Side-chain swaps in a minibinder against a bacterial HTH cro/C1-type protein

A tyrosine on a loop, directly after an arginine, is the landmark of the binding site on this bacterial HTH cro/C1-type domain-containing protein. The site also takes in a neighbouring helix and offers serines, threonines and further arginines to a helical minibinder of 76 residues. All structures and binding effects described here, however reasonable they look, are computed and have not been measured.

Target sequence: MAKRPPILNRVKALREAHDGMSQAALAKEIGVTRQTVIAIEQGRYSPSLESAFRIARVFGVSLDDVFQWDETAES

Starting binder sequence: PSFEERLTEIFESAGVKDPEEYARSIVDAVEAGKSQDEVNDVVMDLIEENPLFGIEDMDAFLNALFELTESEMENQ

Predicted complex (target, then binder):
Amino acid sequence: MAKRPPILNRVKALREAHDGMSQAALAKEIGVTRQTVIAIEQGRYSPSLESAFRIARVFGVSLDDVFQWDETAES
Amino acid sequence: PSFEERLTEIFESAGVKDPEEYARSIVDAVEAGKSQDEVNDVVMDLIEENPLFGIEDMDAFLNALFELTESEMENQ
Repeated sequence: MAKRPPILNRVKALREAHDGMSQAALAKEIGVTRQTVIAIEQGRYSPSLESAFRIARVFGVSLDDVFQWDETAES
Repeated sequence: PSFEERLTEIFESAGVKDPEEYARSIVDAVEAGKSQDEVNDVVMDLIEENPLFGIEDMDAFLNALFELTESEMENQ
């Protein structure tokens, strides 16, 4: 994509609320590299649908609790 | 195969035009002594600048790039 997608995420917040889970630990749980988790948290990379659901399953929340449309990106 | 050759193969398998150019950009960052975080930024800048249509498994593609760059830099 030429621009970052207009999608916000709460991965960092959810991870920290999940007993202080590290980026490396989350990466291990969902089968990606730590650097990929970092890129996801930065909003620079949108994971596959499968990985997005795996993240939600780790935290026991819905997909919409993890990733939200950025309503401010329409300007 | 060399670090540059392995990078080129990853970009070539992804179907990008001029995979050597992408590989060279990453190699240049590593050879310049940039930190892991700085090299990761170069990787993401390249992807953001050049939409990679047709990649069936972006997670695998990105993971392969990060695994390779991390491994190379650990062998410094």

The starting binder meets the target through helices 3 and 4. On helix 3, Asp41, Asp45 and Glu48 form salt bridges with target Arg44, and Met44 lies against that arginine and target Ala39. On helix 4, Met58, Asp59 and Leu62 gather around target Tyr45, while Asn63, Phe66, Glu67 and Glu70 face the target stretch from Val32 to Thr36. Each mutant is made from, and compared with, the best design so far, called the parent.

The D59Y swap in helix 4 is predicted to impair binding severely. In the parent, Asp59 hydrogen-bonds to target Tyr45, Ser48 and Ser51, and also to the backbone of Ser48. The mutant cannot be placed reliably on the target, so its contacts are unknown. A bulky, neutral ring is probably a poor substitute for a compact carboxylate among these polar groups. The parent is retained.

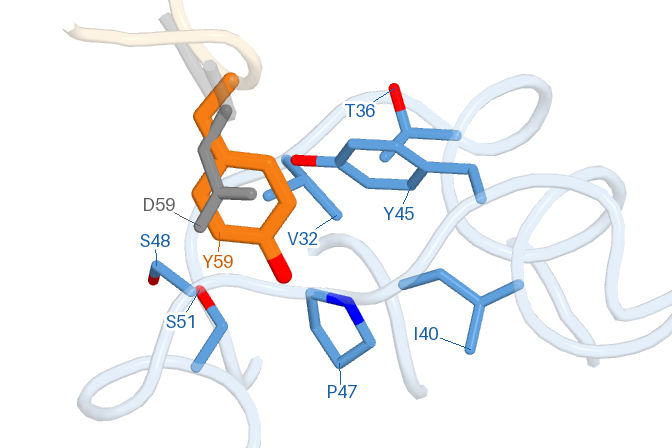
D59Y, with the old side chain in gray, the new one in orange, and nearby target residues, including Tyr45, Ser48 and Ser51, in blue. In every panel, a dashed line is a polar contact in that particular model; the text counts only contacts that most of the models share.

The double mutant Q36E/D59E is predicted to strengthen binding. On helix 3, Gln36 only grazes target Gln35, whereas Glu36 hydrogen-bonds to it and forms a salt bridge with target Arg34. On helix 4, Glu59 keeps the hydrogen bonds of the shorter aspartate and rests against target Val32 and Tyr45. Binder Met58 loses its backbone hydrogen bond to target Tyr45, and binder Leu62 its contact with target Thr36. Both glutamates seem suited to their surroundings, but the gain cannot be assigned to either alone. This mutant becomes the parent.

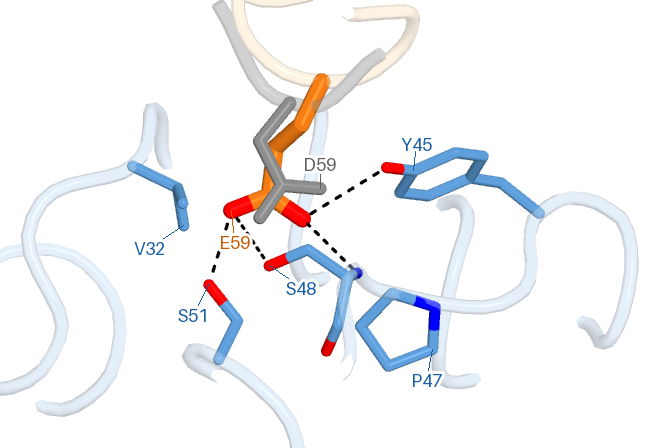
The D59E swap beside target Val32, Tyr45, Pro47, Ser48 and Ser51.

E67H, further along helix 4, is inferior by the score and is dropped. Glutamate and histidine both lie against target Thr33, so the contacts do not explain the difference. The swap removes a negative charge and introduces a rigid ring, either of which might matter.

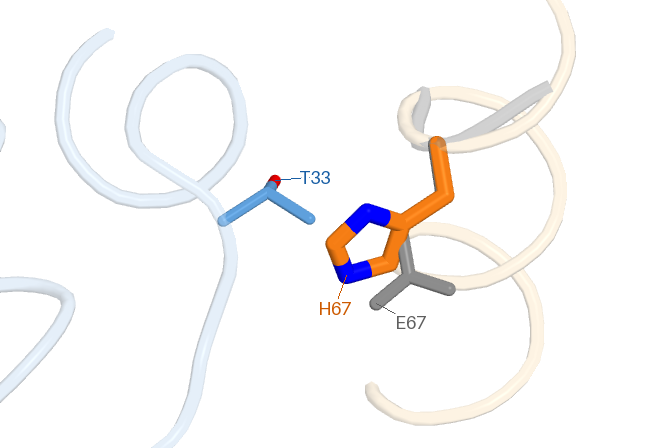
E67H beside target Thr33.

With N40G in helix 3, binding is predicted to improve. Asn40 sits against target Gln35, which glycine scarcely reaches. Binder Asp37 now forms a salt bridge with target Arg34 and a hydrogen bond to Gln35, while binder Glu36 gives up its own hydrogen bond to that glutamine. Glycine usually costs a helix some stability, but removing the side chain here may let Asp37 approach its partners. The swap is carried forward.

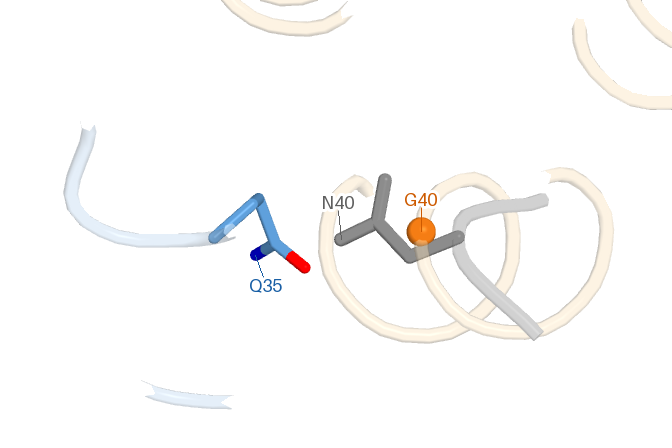
N40G opposite target Gln35.

The P51N mutant, altered in the loop between helices 3 and 4, is superior by the score. Pro51 has no lasting contact with the target, and Asn51 merely brushes target Met1 and Ala2. Binder Glu59 meanwhile loses its packing against target Val32 and its backbone hydrogen bond to target Tyr45. These changes hardly account for a gain, which may instead come from freeing the loop of proline's backbone restraint. Asn51 joins the parent.

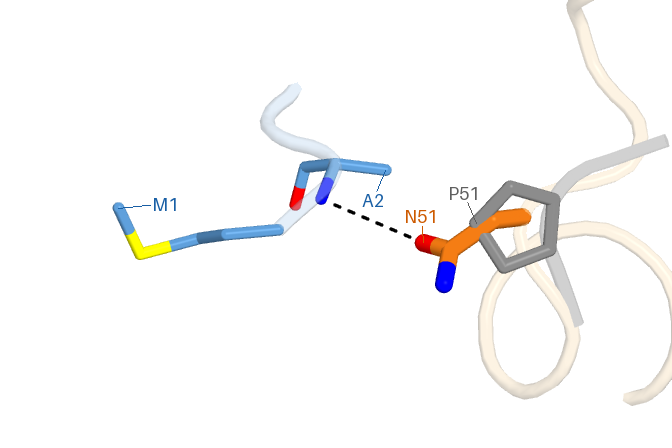
P51N near target Met1 and Ala2.

E67A is predicted to leave binding essentially unchanged. Alanine keeps only a trace of the contact that Glu67 makes with target Thr33, so neither that packing nor the charge appears necessary. The earlier penalty for histidine therefore more likely reflects what histidine brings than what glutamate supplies. The parent keeps Glu67.

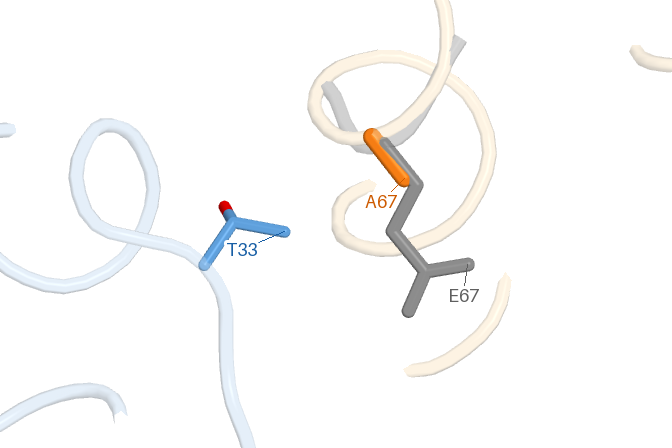
E67A next to target Thr33.

On helix 3, D41S is level with the parent by the score and is not adopted. The salt bridge from Asp41 to target Arg44 becomes a hydrogen bond from serine. Elsewhere, binder Glu59 regains contact with target Val32, and binder Glu67 comes away from target Thr33. A neutral polar group seems to suffice, perhaps because binder Asp45 and Glu48 still offset the arginine's charge.

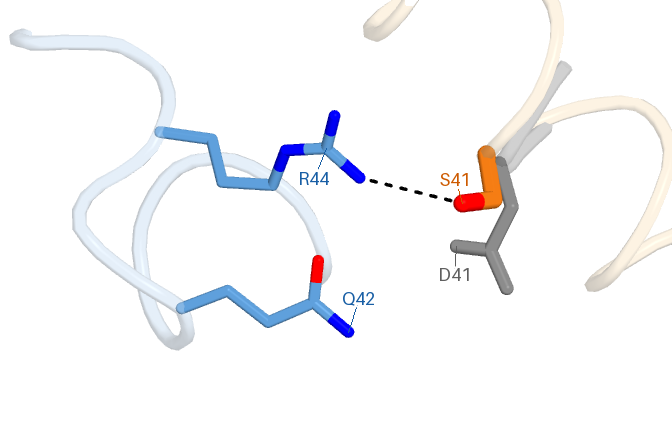
D41S with target Gln42 and Arg44.

The loop swap N51Q makes no appreciable difference to predicted binding. Glutamine lacks the faint contacts of Asn51 with target Met1 and Ala2, and binder Glu59 again settles against target Val32. That these faint contacts can go without a net cost fits the idea that the earlier gain comes from removing proline. Asn51 stays.

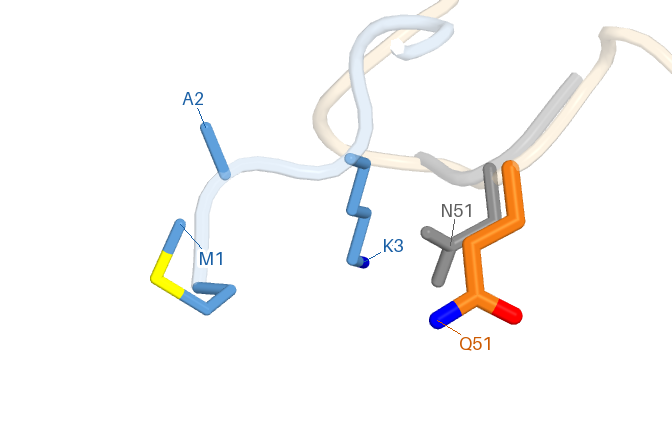
N51Q near target Met1, Ala2 and Lys3.

L62V, in helix 4, is predicted to weaken binding greatly. Valine still lies against target Tyr45, as leucine does, but the adjacent binder Asn63 loses its packing against target Thr33. The visible change is small for so large a penalty. Valine is shorter, branches close to the backbone and is less at home in a helix, so it may fill the space beside the tyrosine poorly and disturb its neighbour. Leu62 is kept.

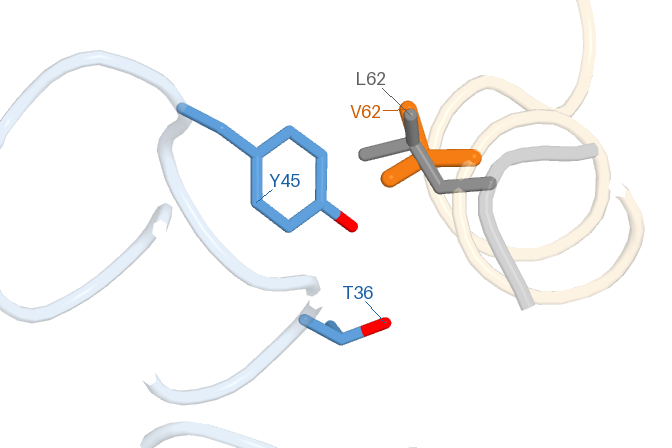
L62V with target Thr36 and Tyr45.

The helix 3 mutant D45A is comparable to the parent by the score. Asp45 forms a salt bridge with target Arg44, whereas alanine makes only glancing contact. As at binder position 41, one acid around this arginine appears dispensable while the others remain. The parent is unchanged.

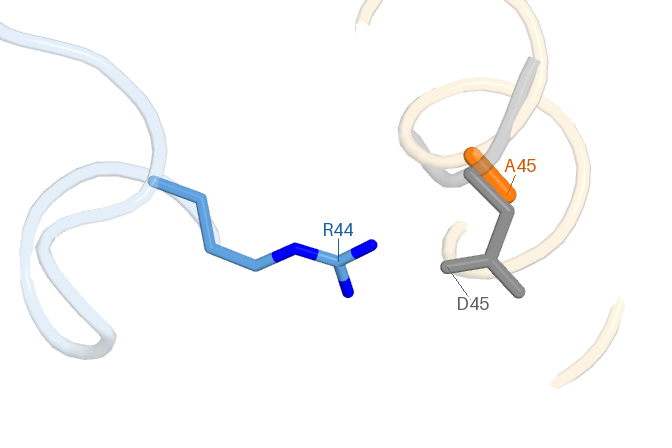
D45A beside target Arg44.

E59V is predicted to impair binding and is discarded. Glu59 hydrogen-bonds to target Tyr45, Ser48 and Ser51, while valine, with no polar side-chain atoms, only skims these residues and Val32. Binder Asn63 also rearranges, losing its packing against target Val32 and Thr33 and trading its hydrogen bond to the Thr33 backbone for one to the backbone of target Gly31. Together with D59Y, this suggests that the target's cluster of hydroxyl groups is best met by a carboxylate.

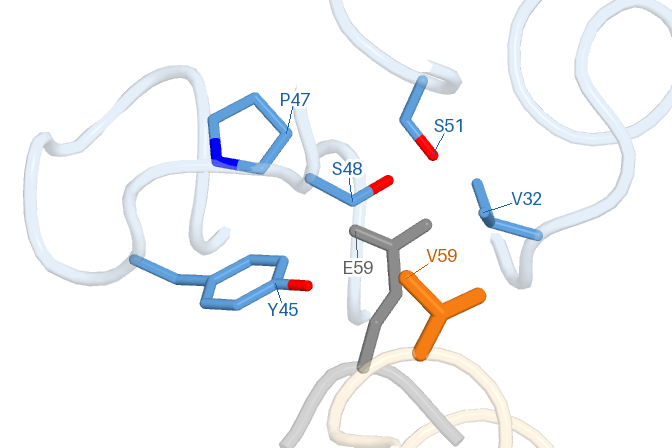
E59V among target Val32, Tyr45, Pro47, Ser48 and Ser51.

The F66S mutant, also in helix 4, is far inferior by the score. The Phe66 ring spans target Thr33, Gln35 and Thr36, but serine hardly reaches Thr33, and the binder shifts on the target. Binder Asp41 switches its salt bridge from target Arg44 to Arg34, and binder Glu36 loses its bridge to Arg34. Binder Asp37 exchanges its hydrogen bond to target Gln35 for a backbone hydrogen bond to Arg34, and binder Met44 comes against Gln35. The broad ring apparently helps seat helix 4, and the new contacts do not make up for it. Phe66 remains.

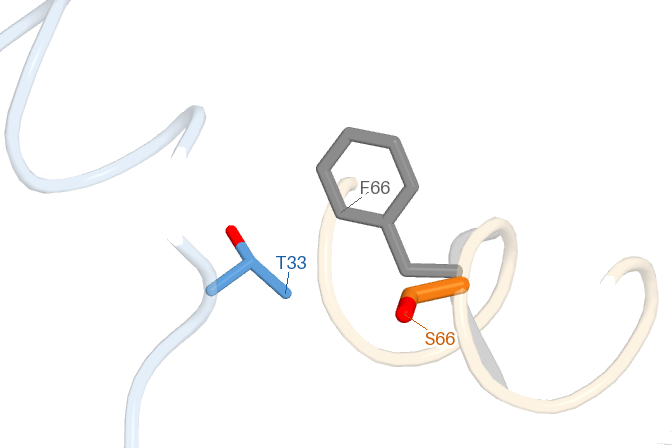
F66S near target Thr33, with the old binder superimposed on the new pose.

For E31D, in helix 2, predicted binding is about the same as the parent's. Neither acid has a persistent contact with the target, although binder Glu59 picks up packing against target Val32 in the mutant. A neutral result is reasonable for a swap that conserves charge away from the interface. It is not taken forward.

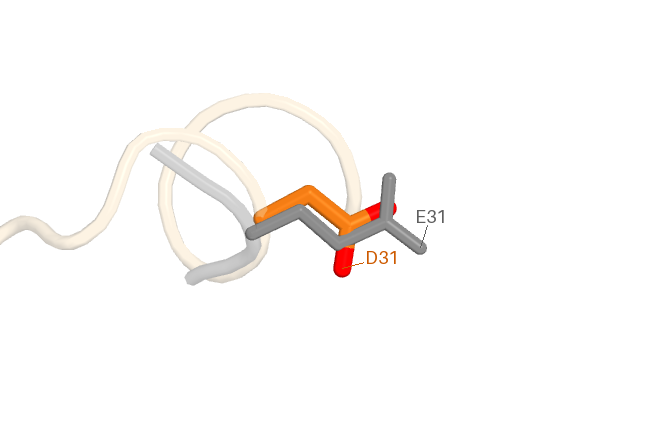
E31D, with no target residue close enough to be drawn.

K17R, in a binder loop, is neither superior nor inferior by the score. One long, positively charged side chain replaces another, and neither engages the target in any sustained way. The parent keeps Lys17.

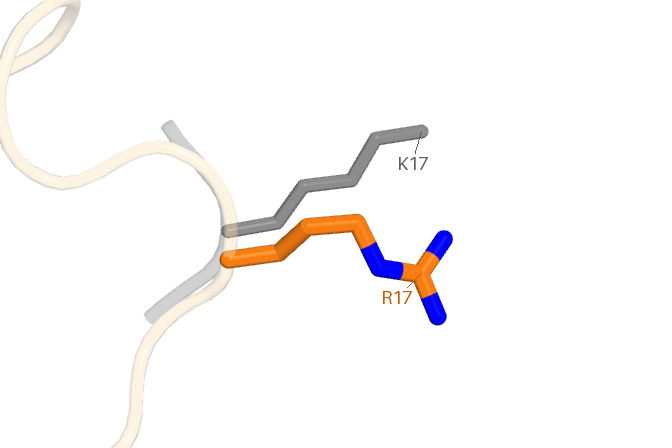
K17R, with no target residue within drawing range.

The E36A swap leaves predicted binding much as it is. Alanine gives up the salt bridge from Glu36 to target Arg34 and only brushes Arg34 and Gln35. Binder Asp37, which also pairs with that arginine, may cover the loss. The result hints that D59E matters more in the earlier double mutant, though that mutant lacks the Asp37 bridge and so could depend more on Glu36. The glutamate is retained.

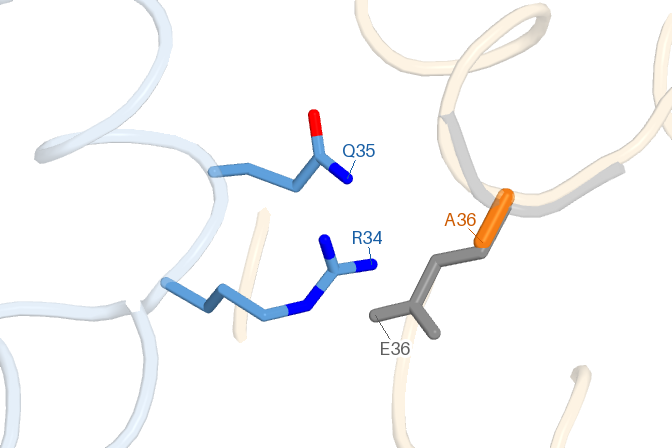
E36A facing target Arg34 and Gln35.

D45Y is on a par with the parent by the score and is not kept. The new binder tyrosine makes only slight contact with target Arg44, in place of the aspartate's salt bridge. Since both a small and a large neutral residue are tolerated, binder position 45 probably lies at the rim of the interface with room to spare.

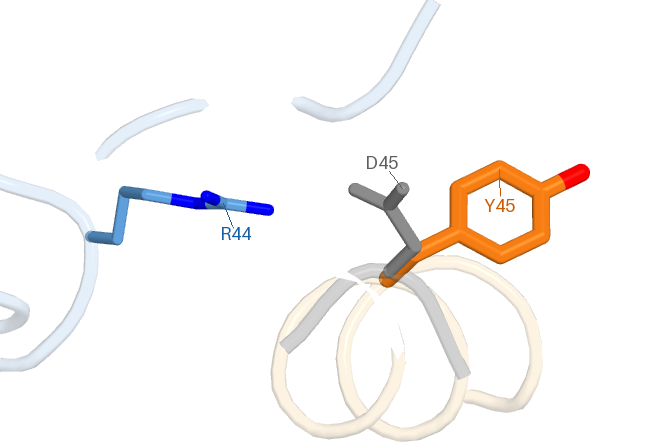
D45Y alongside target Arg44.

The double swap M44Y/L62Q is predicted to weaken binding sharply. In the parent, Met44 on helix 3 rests against target Ala39 and Arg44, and Leu62 on helix 4 against target Tyr45. No dependable arrangement of the mutant complex emerges. A stiff ring may crowd the space that flexible methionine fills, and glutamine puts a polar amide at a nonpolar contact. L62V already marks position 62 as sensitive, but the two swaps cannot be separated here, and neither is adopted.

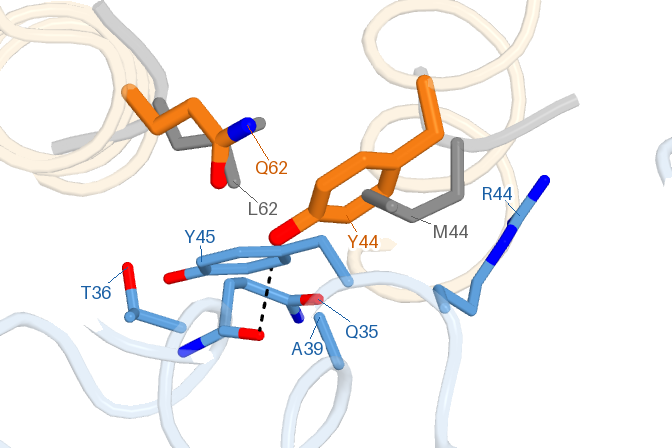
M44Y/L62Q with target Gln35, Thr36, Ala39, Arg44 and Tyr45.

E70P, late in helix 4, is inferior by the score. Glu70, which hydrogen-bonds to target Gln35 in the starting design, only grazes target Thr33, Arg34 and Gln35 in the present parent. Proline has no regular target contact, while binder Glu36 gains a backbone hydrogen bond to Gln35. With so little contact lost, the likelier cause is that proline, lacking a backbone amide hydrogen, disrupts the helix one turn beyond binder Phe66. The parent stands.

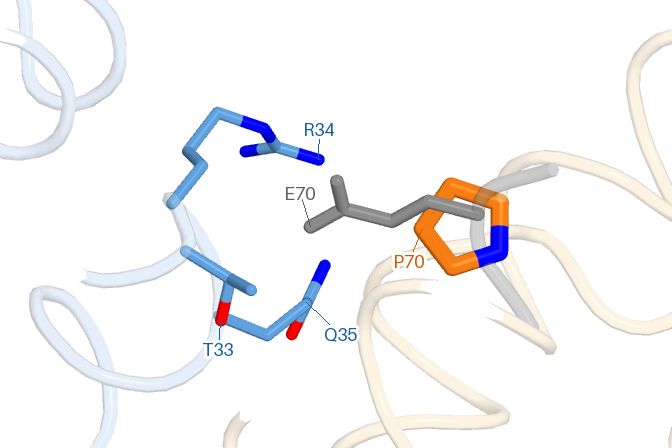
E70P near target Thr33, Arg34 and Gln35.

With E67V, binding is predicted neither to improve nor to suffer, and the swap is left out. Like alanine, valine reduces the packing of Glu67 against target Thr33 to a light touch. The position thus accepts a flexible acid or a small nonpolar residue. Histidine alone is penalised among those tried, possibly for the shape of its ring.

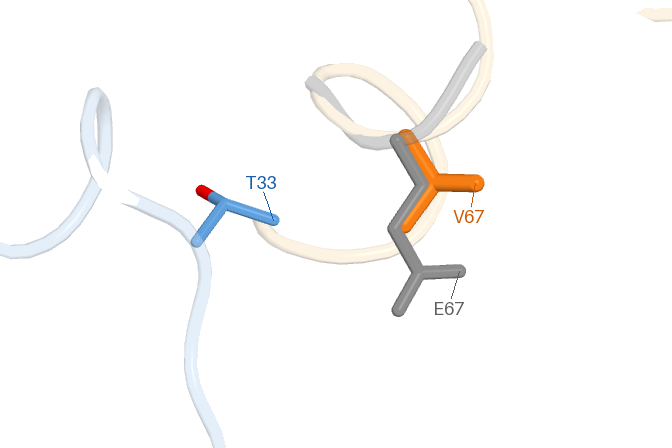
E67V adjacent to target Thr33.

The best design overall is Q36E/N40G/P51N/D59E. It is far superior to the starting binder by the score, and its interface is modelled with confidence.

Final binder sequence: PSFEERLTEIFESAGVKDPEEYARSIVDAVEAGKSEDEVGDVVMDLIEENNLFGIEDMEAFLNALFELTESEMENQ

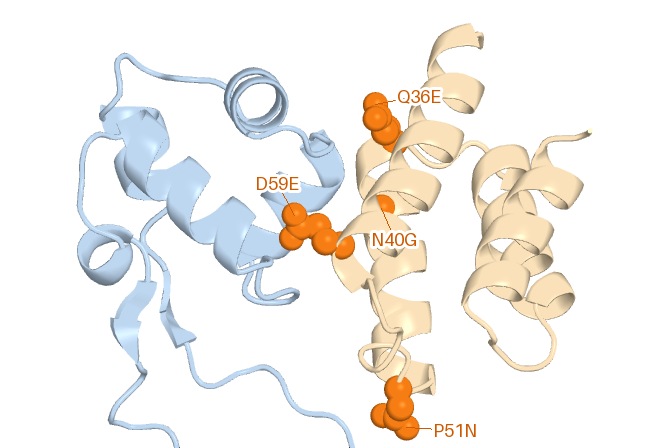
The whole final complex, with the target in pale blue, the binder in pale orange, and the side chains that differ from the start as orange spheres.

The predictions favor a binder whose helix 4 carries the interface through positions 59, 62 and 66. Position 59 calls for a carboxylate, glutamate in the best design, to hydrogen-bond with target Tyr45, Ser48 and Ser51. Position 62 favors leucine against target Tyr45, where binder Phe53 and Met58 also pack, and position 66 favors a large ring across target Thr33, Gln35 and Thr36. Binder Asn63 and Met44 make close contacts too, but neither is tested alone.

On helix 3, the favored design sets acids opposite target Arg4, Arg34 and Arg44, although the acid at binder position 36, 41 or 45 can be replaced singly at little predicted cost. Glycine is preferred to asparagine at position 40, facing target Gln35, and asparagine or glutamine to proline at loop position 51. The predictions argue against tyrosine or valine at 59, valine at 62, serine at 66, histidine at 67, proline at 70, and the pairing of tyrosine at 44 with glutamine at 62.